# Fitting a helical minibinder to a bacterial globin

This site on a bacterial globin mixes nonpolar side chains with acidic and basic ones along the faces of its helices. Covering a nonpolar patch is generally favorable, but stripping water from a neighboring charge is costly unless it finds a partner. Our 63-residue minibinder must manage both.

All structures and outcomes here come from computation, not from experiment.

Target sequence: MNYQIDNLIGEIGGESGIKILVDHFYDVMDVTPEVQTIRRMHPKNLSQSREHLFDFLVFRFGGEQRYLEKRGHPRMRARHMPFPIGKLERDQWLYCMDLALKKMNFDSELEDFIFVFFVEFADKMRNKD

Starting binder: MIKVYKDLIARLKPARRRPQPVYADVVEENAPDELKAEYKGFVKTVTDTINRAEEELKKEEAK

Folding the sequences together gives this model.
Amino acid sequence: MNYQIDNLIGEIGGESGIKILVDHFYDVMDVTPEVQTIRRMHPKNLSQSREHLFDFLVFRFGGEQRYLEKRGHPRMRARHMPFPIGKLERDQWLYCMDLALKKMNFDSELEDFIFVFFVEFADKMRNKD
Amino acid sequence: MIKVYKDLIARLKPARRRPQPVYADVVEENAPDELKAEYKGFVKTVTDTINRAEEELKKEEAK
Repeated sequence: MNYQIDNLIGEIGGESGIKILVDHFYDVMDVTPEVQTIRRMHPKNLSQSREHLFDFLVFRFGGEQRYLEKRGHPRMRARHMPFPIGKLERDQWLYCMDLALKKMNFDSELEDFIFVFFVEFADKMRNKD
Repeated sequence: MIKVYKDLIARLKPARRRPQPVYADVVEENAPDELKAEYKGFVKTVTDTINRAEEELKKEEAK
């Protein structure tokens, strides 16, 4: 099966699958001492962070366009990043996402496809060295 | 950070060797130029990330 990132939502389990992934991701970030640098950049209460990432991924994976309806047309650039993202923070972010993906028990080809998308995504979020 | 870099390296090396299904035609050389360029971009991104993680891991282990 050929995976396309903008038509992936069914393979992930729909909006419910995306919610589970996002919750795994932030749960890992919240409790993992090795990633405290990226954790400290987030608010104490992660609920808005979870909603933001959920809405973005639903949009990005070909679901409903709630992200556009709430936030306007998304941009793939660093100007609107709320906090500095360097190489350290990117690597910690990706570690959290890798652990979250492992909890989803996807087929290894699907898991690799999703993770590489996140590698490219996280690199585009980087706005300091 | 040793654990983080080891995890990233262990994750990305197999992903680079196992072409994603979308690039199967590129591997068999039956693909439009646009798809070939996309595959090269994918390979470069993964390779650069691995190299940086290996570099940082070496620094952490030397401490």

Each variant is built on the parent, the best design so far. Mutations are always in the binder, and the globin's residues are labeled as the target's.

## D7->F/L8->Y/P21->R/V46->F

D7 pairs with target K102, L8 rests on target D91 and L94, P21 meets the target's N-terminus, and V46 touches target V116. Mutating all four worsens predicted binding. No reliable pose emerges, so contacts cannot assign the blame.

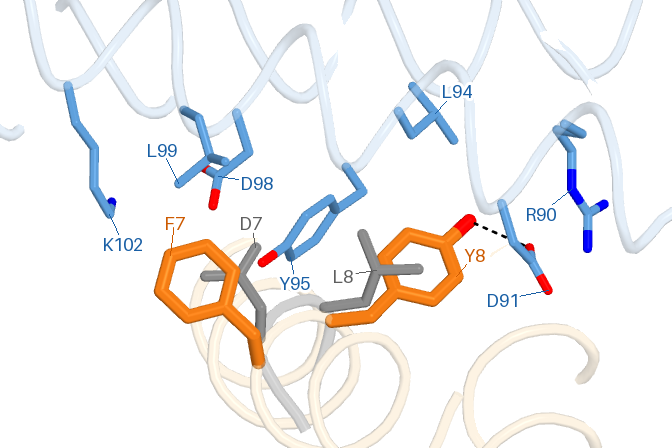
D7->F/L8->Y near target D91, L94, Y95 and K102, with old side chains gray, new ones orange and target residues blue. The close-ups each come from a single predicted structure, whose polar contacts are dashed; the text counts only contacts that most of the models share.

## V4->A

V4 lies against target Y95. With alanine introduced, predicted affinity falls. The pose is uncertain, but a lone methyl group plausibly covers too little of the aromatic ring.

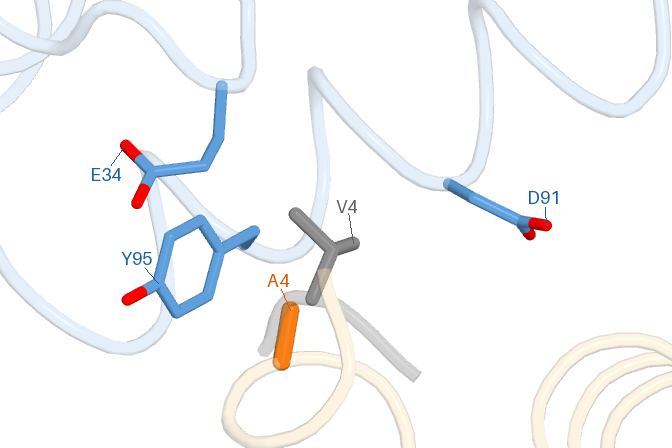
V4->A near target E34, D91 and Y95.

## L8->Y

L8, which contacts target D91 and L94, now changes alone. Modelled binding moves downward from the parent. The binder cannot be placed confidently; tyrosine may be too bulky for the space leucine occupies.

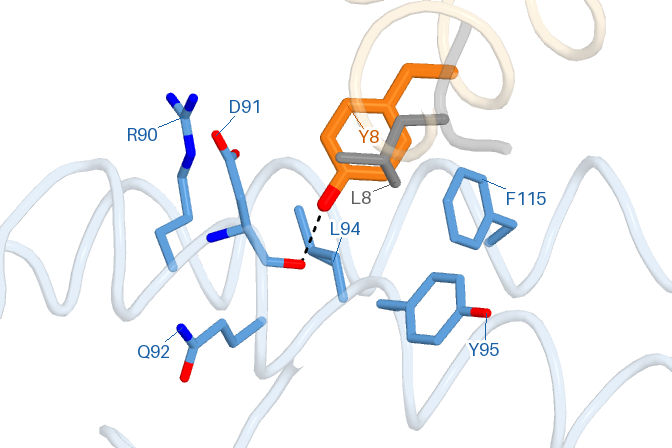
L8->Y near target D91, L94 and Y95.

## M1->Q/R11->K

Binder M1 touches target L88 and Q92, while R11 bridges target D98, E111 and D112. This pair of mutations worsens predicted binding. Lysine keeps the charge but lacks arginine's broad hydrogen-bonding head, although no dependable pose emerges and either mutation could be responsible.

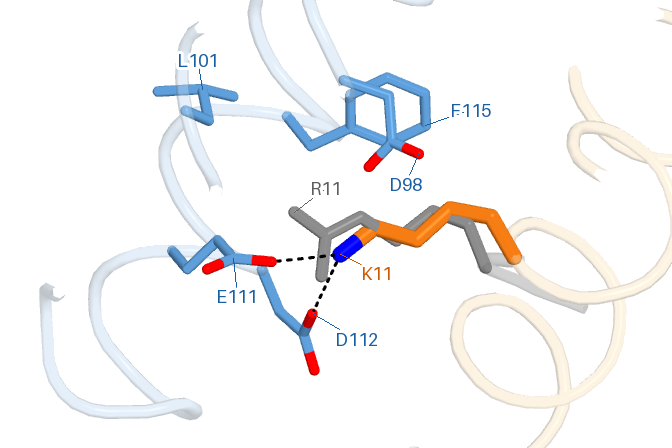
R11->K near target D98, E111, D112 and F115.

## V4->H

Histidine replaces the valine beside target Y95. Predicted affinity rises sharply, and this variant becomes the parent. H4 keeps the ring contact and hydrogen-bonds to target D98, probably suiting a spot where aromatic and acidic surfaces meet. The pose also shifts, bringing binder M1 onto target E34 and Y95, so the gain may not be purely local.

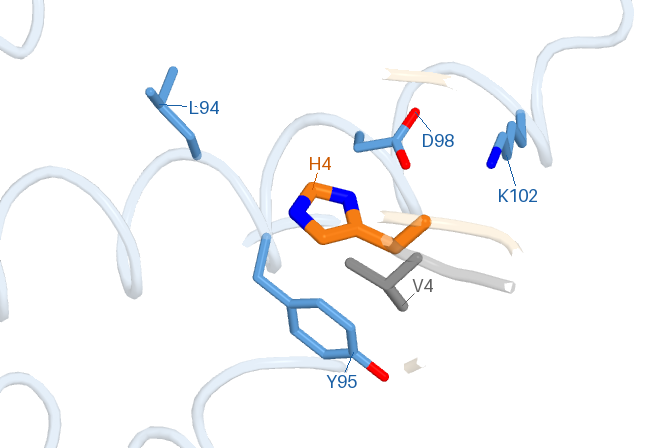
V4->H near target Y95 and D98, with the old binder laid onto the new pose.

## D7->R/Y23->F/R52->Y/E61->L

D7 pairs with target K102, Y23 hydrogen-bonds to target E120, and R52 pairs with target D91; E61 has no steady partner. Modelled binding moves far downward. No trustworthy pose remains. Removing several polar partnerships at once is a likely cause.

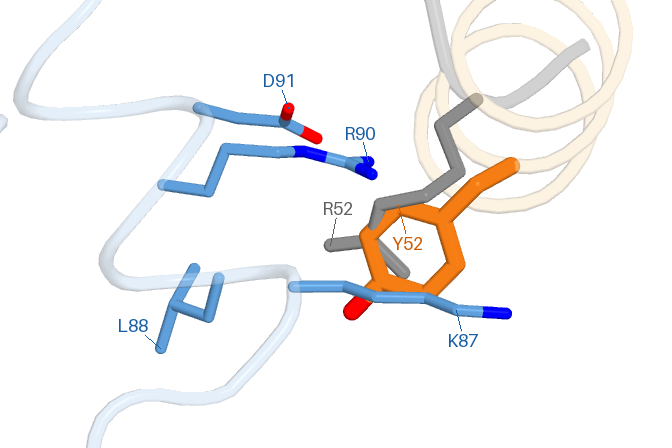
R52->Y near target K87, R90 and D91.

## H4->V/P14->K/P21->R/R52->D

H4 contacts target Y95 and D98, P14 has no steady partner, and P21 touches target F113. R52 pairs with target D91 but sits beside the target's positive K87 and R90. Together these mutations greatly improve predicted binding, and all are carried forward.

In a shifted pose, D52 forms salt bridges with target K87 and R90, turning repulsion into attraction. K14 pairs with target D112 and hydrogen-bonds to target S108. V4 touches target E34 and Y95, while R21 makes no lasting contact. Better charge matching plausibly outweighs the lost histidine hydrogen bond, but no mutation is isolated.

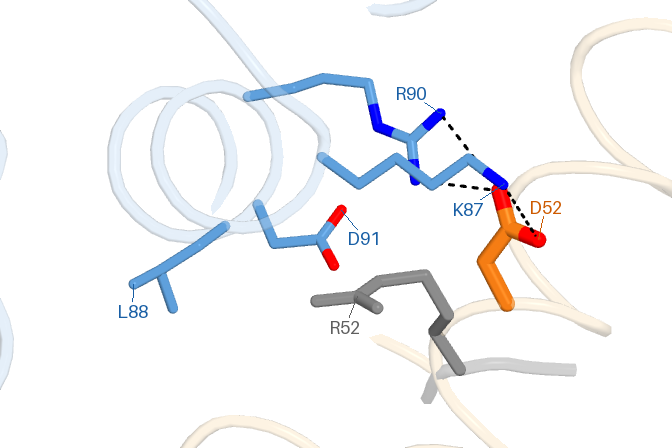
R52->D near target K87, R90 and D91.

## R11->S

R11 lies on target F115 and bridges target D98, E111 and D112. With serine introduced, predicted affinity holds about steady, and the parent stays. S11 hydrogen-bonds to target D98 and K102, which may compensate. Exposed salt bridges often contribute little overall, because water already solvates their charges well.

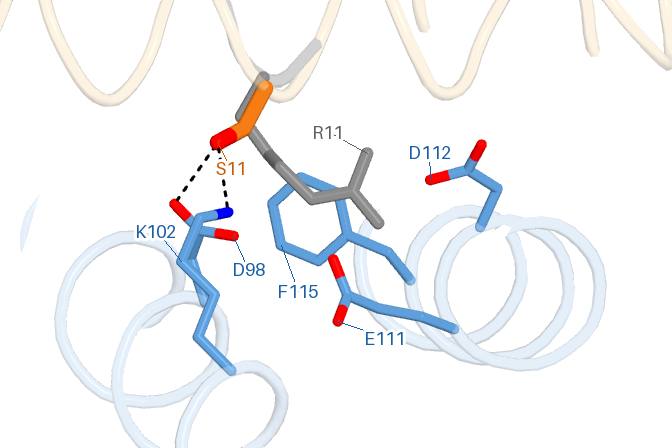
R11->S near target D98, K102, E111 and D112.

## M1->Y/Y5->R

Binder M1 only grazes target E34, L88 and Q92, and Y5 rests on target D91. Modelled binding drops far below the parent's. Y1 contacts target E34 and R5 pairs with target D91, but R11 loses its hydrogen bond to the backbone of target E111. These contacts do not readily explain so large a loss.

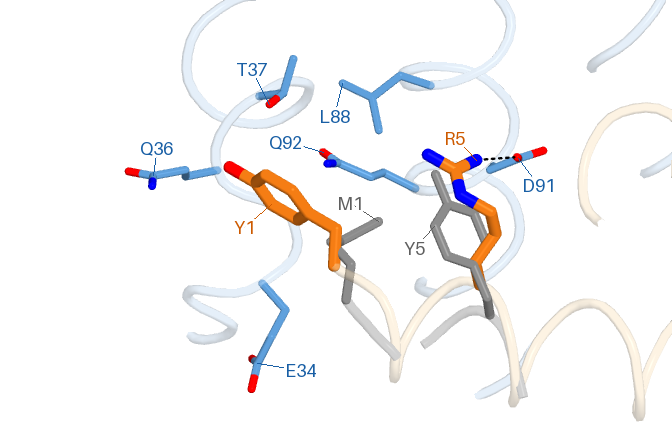
M1->Y/Y5->R near target E34, L88, D91 and Q92.

## Y5->L/L12->H/T45->E/V46->I

Y5 touches target D91, L12 covers target F115 and V119, T45 hydrogen-bonds to target E120, and V46 meets target V119. This combination greatly worsens predicted binding. L5 scarcely reaches its partner, H12 keeps leucine's neighbors, and I46 meets target V116. E45 lands beside target D123, making repulsion between carboxylates one plausible contributor.

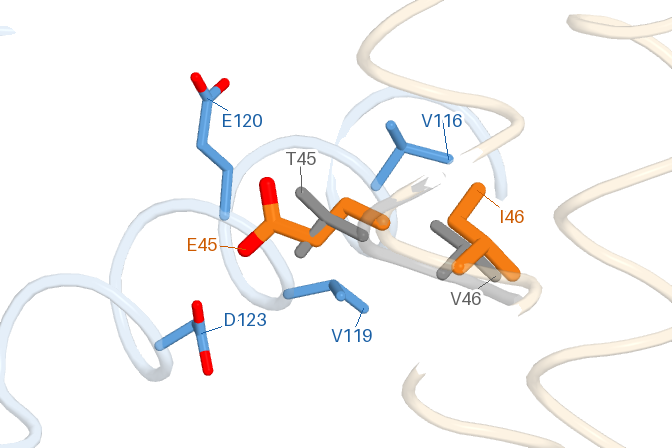
T45->E/V46->I near target V116, V119, E120 and D123.

## R18->L

R18 hydrogen-bonds to the backbone of target M1. With leucine in its place, expected affinity is about unchanged, so the parent stays. L18 settles against target E109, D112 and F113, apparently trading a polar contact for packing of similar value.

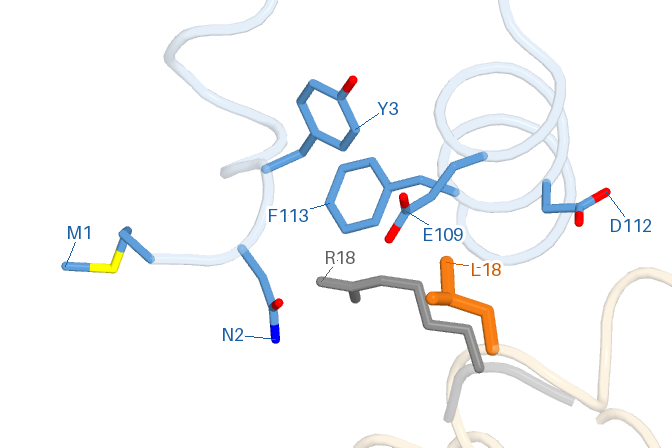
R18->L near target M1, E109, D112 and F113.

## V4->L/L12->A

V4 touches target E34 and Y95, and L12 covers target F115 and V119. Modelled binding moves neither up nor down appreciably, and neither mutation is kept. L4 additionally reaches target Q92, while A12 only brushes target F115. A gain may offset a loss, or both effects may be small.

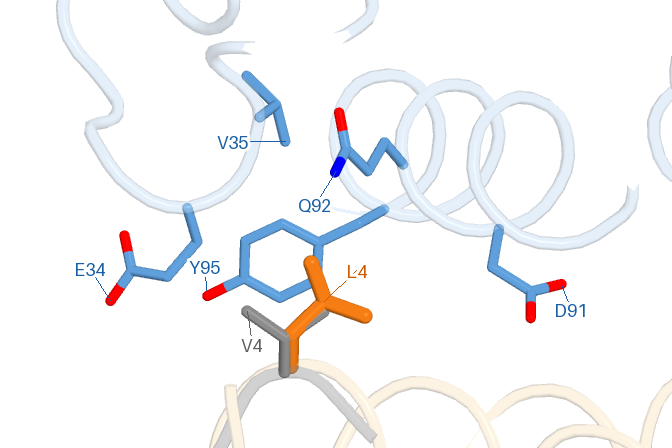
V4->L near target E34, Q92 and Y95.

## R11->S/R18->L/Q20->I/F42->I

R11 engages the target's acidic cluster, R18 bonds to target M1, and F42 lies on target V116 and E120; Q20 lacks a steady partner. Changing them together makes predicted binding far worse, with no reliable pose. Each arginine mutation is tolerated alone, so their losses may compound, or the isoleucines may fit poorly in this setting.

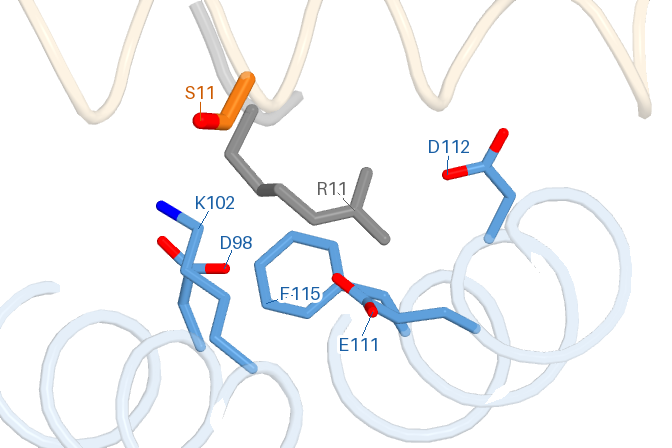
R11->S near target D98, E111 and D112, with the variant laid onto the parent's pose.

## M1->I/L12->P

Binder M1 sits loosely near target E34, while L12, within the first helix, covers target F115 and V119. With both replaced, predicted affinity falls steeply. I1 skims target E34 and P12 still touches target F115. Proline lacks a backbone hydrogen-bond donor, so helix strain is a reasonable suspect, though it is not tested alone.

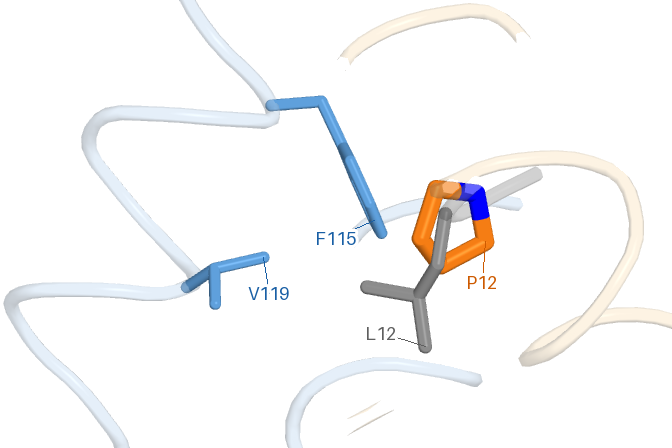
L12->P near target F115 and V119.

## L8->A/F42->L/T45->V/V46->W

L8 contacts target D91 and L94, while F42, T45 and V46 on the second helix face target V116, V119, E120 and D123. Modelled binding moves far downward. The binder docks differently, with L42, V45 and W46 around target Y95 and A8 at target K102. Reshaping both helices probably spoils the original fit.

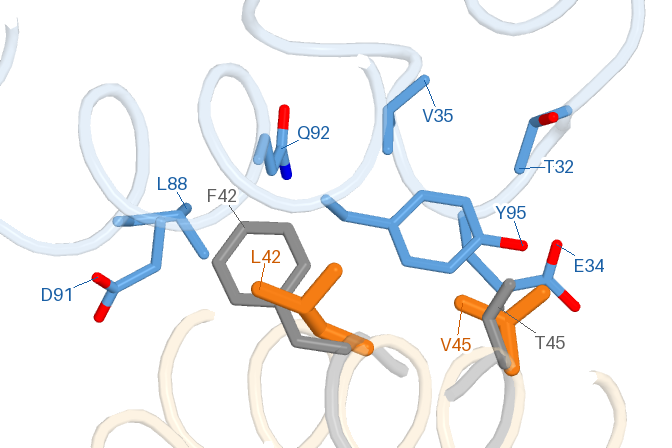
F42->L/T45->V near target E34, D91, Q92 and Y95, with the old binder laid onto the new pose.

## V4->M/F42->I

V4 touches target E34 and Y95, and F42 lies on target V116 and E120. This pair improves predicted binding and gives the new parent. M4 keeps valine's partners and adds target Q92. I42 makes only glancing contact, and T45 loses its hydrogen bond to target E120. Methionine's flexible reach is an attractive explanation, but the two mutations are not separated.

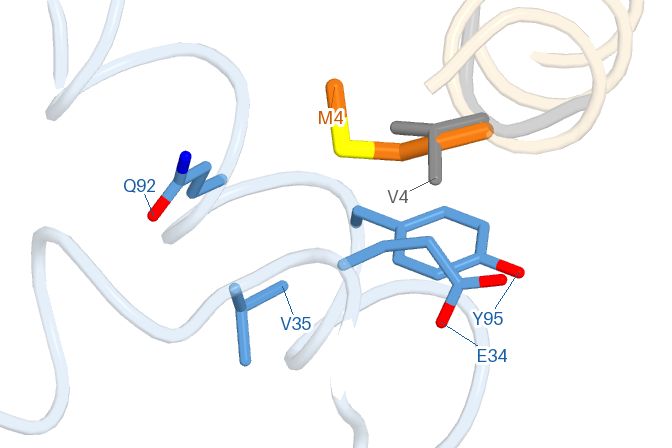
V4->M near target E34, Q92 and Y95.

## T49->I

T49, on the second helix, rests against target R90. With isoleucine introduced, predicted affinity stays roughly level, and the parent is retained. I49 adds target D123, but binder M1 and T45 lose contact with target E34 and E120 respectively, perhaps canceling any benefit.

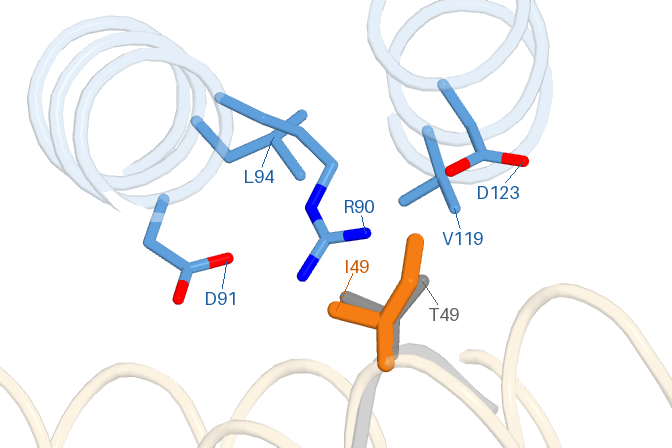
T49->I near target R90 and D123.

## L12->K

Lysine replaces the leucine over target F115 and V119. Modelled binding shows no clear movement, so the parent stays. K12 still touches target F115 and pairs with target D91, but approaches target R90. Attraction and repulsion may roughly balance.

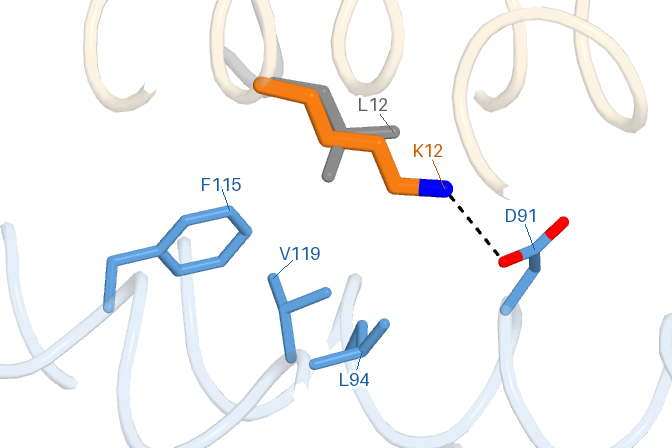
L12->K near target D91, F115 and V119.

## What this target wants from a binder

The best design overall is: MIKMYKDLIARLKKARRRPQRVYADVVEENAPDELKAEYKGIVKTVTDTINDAEEELKKEEAK

It carries V4->M/P14->K/P21->R/F42->I/R52->D relative to the start and is predicted to bind far better, with a confidently modelled interface.

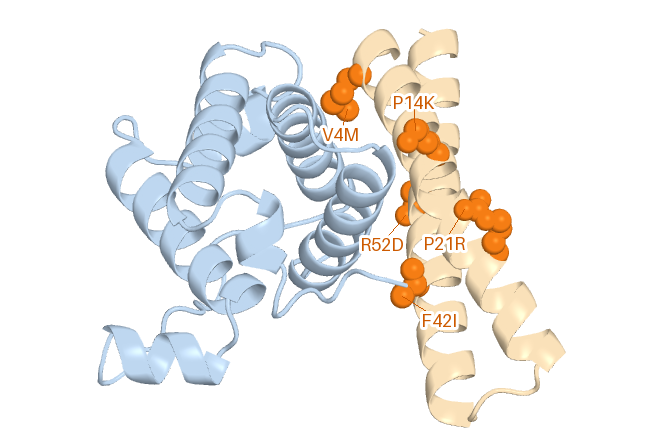
The final complex, with the target pale blue, the binder pale orange and side chains that differ from the start as orange spheres.

On the binder's first helix, the predictions favor a position 4 side chain that covers target Y95 and reaches its neighbors, as methionine or histidine does, and leucine over tyrosine at position 8 against target D91 and L94. L12 covers target F115 and V119, although lysine is tolerated there.

The favored designs also match local charge. K14 and R11 face the acidic region around target D112, though serine can serve at position 11. On the second helix, D52 faces target K87 and R90, and neutral T45 lies beside target E120 and D123.

The predictions disfavor alanine at position 4 and tyrosine at 8. On the weaker evidence of combined mutations, they also argue against proline at 12, an acid at 45, and removing both R11 and R18.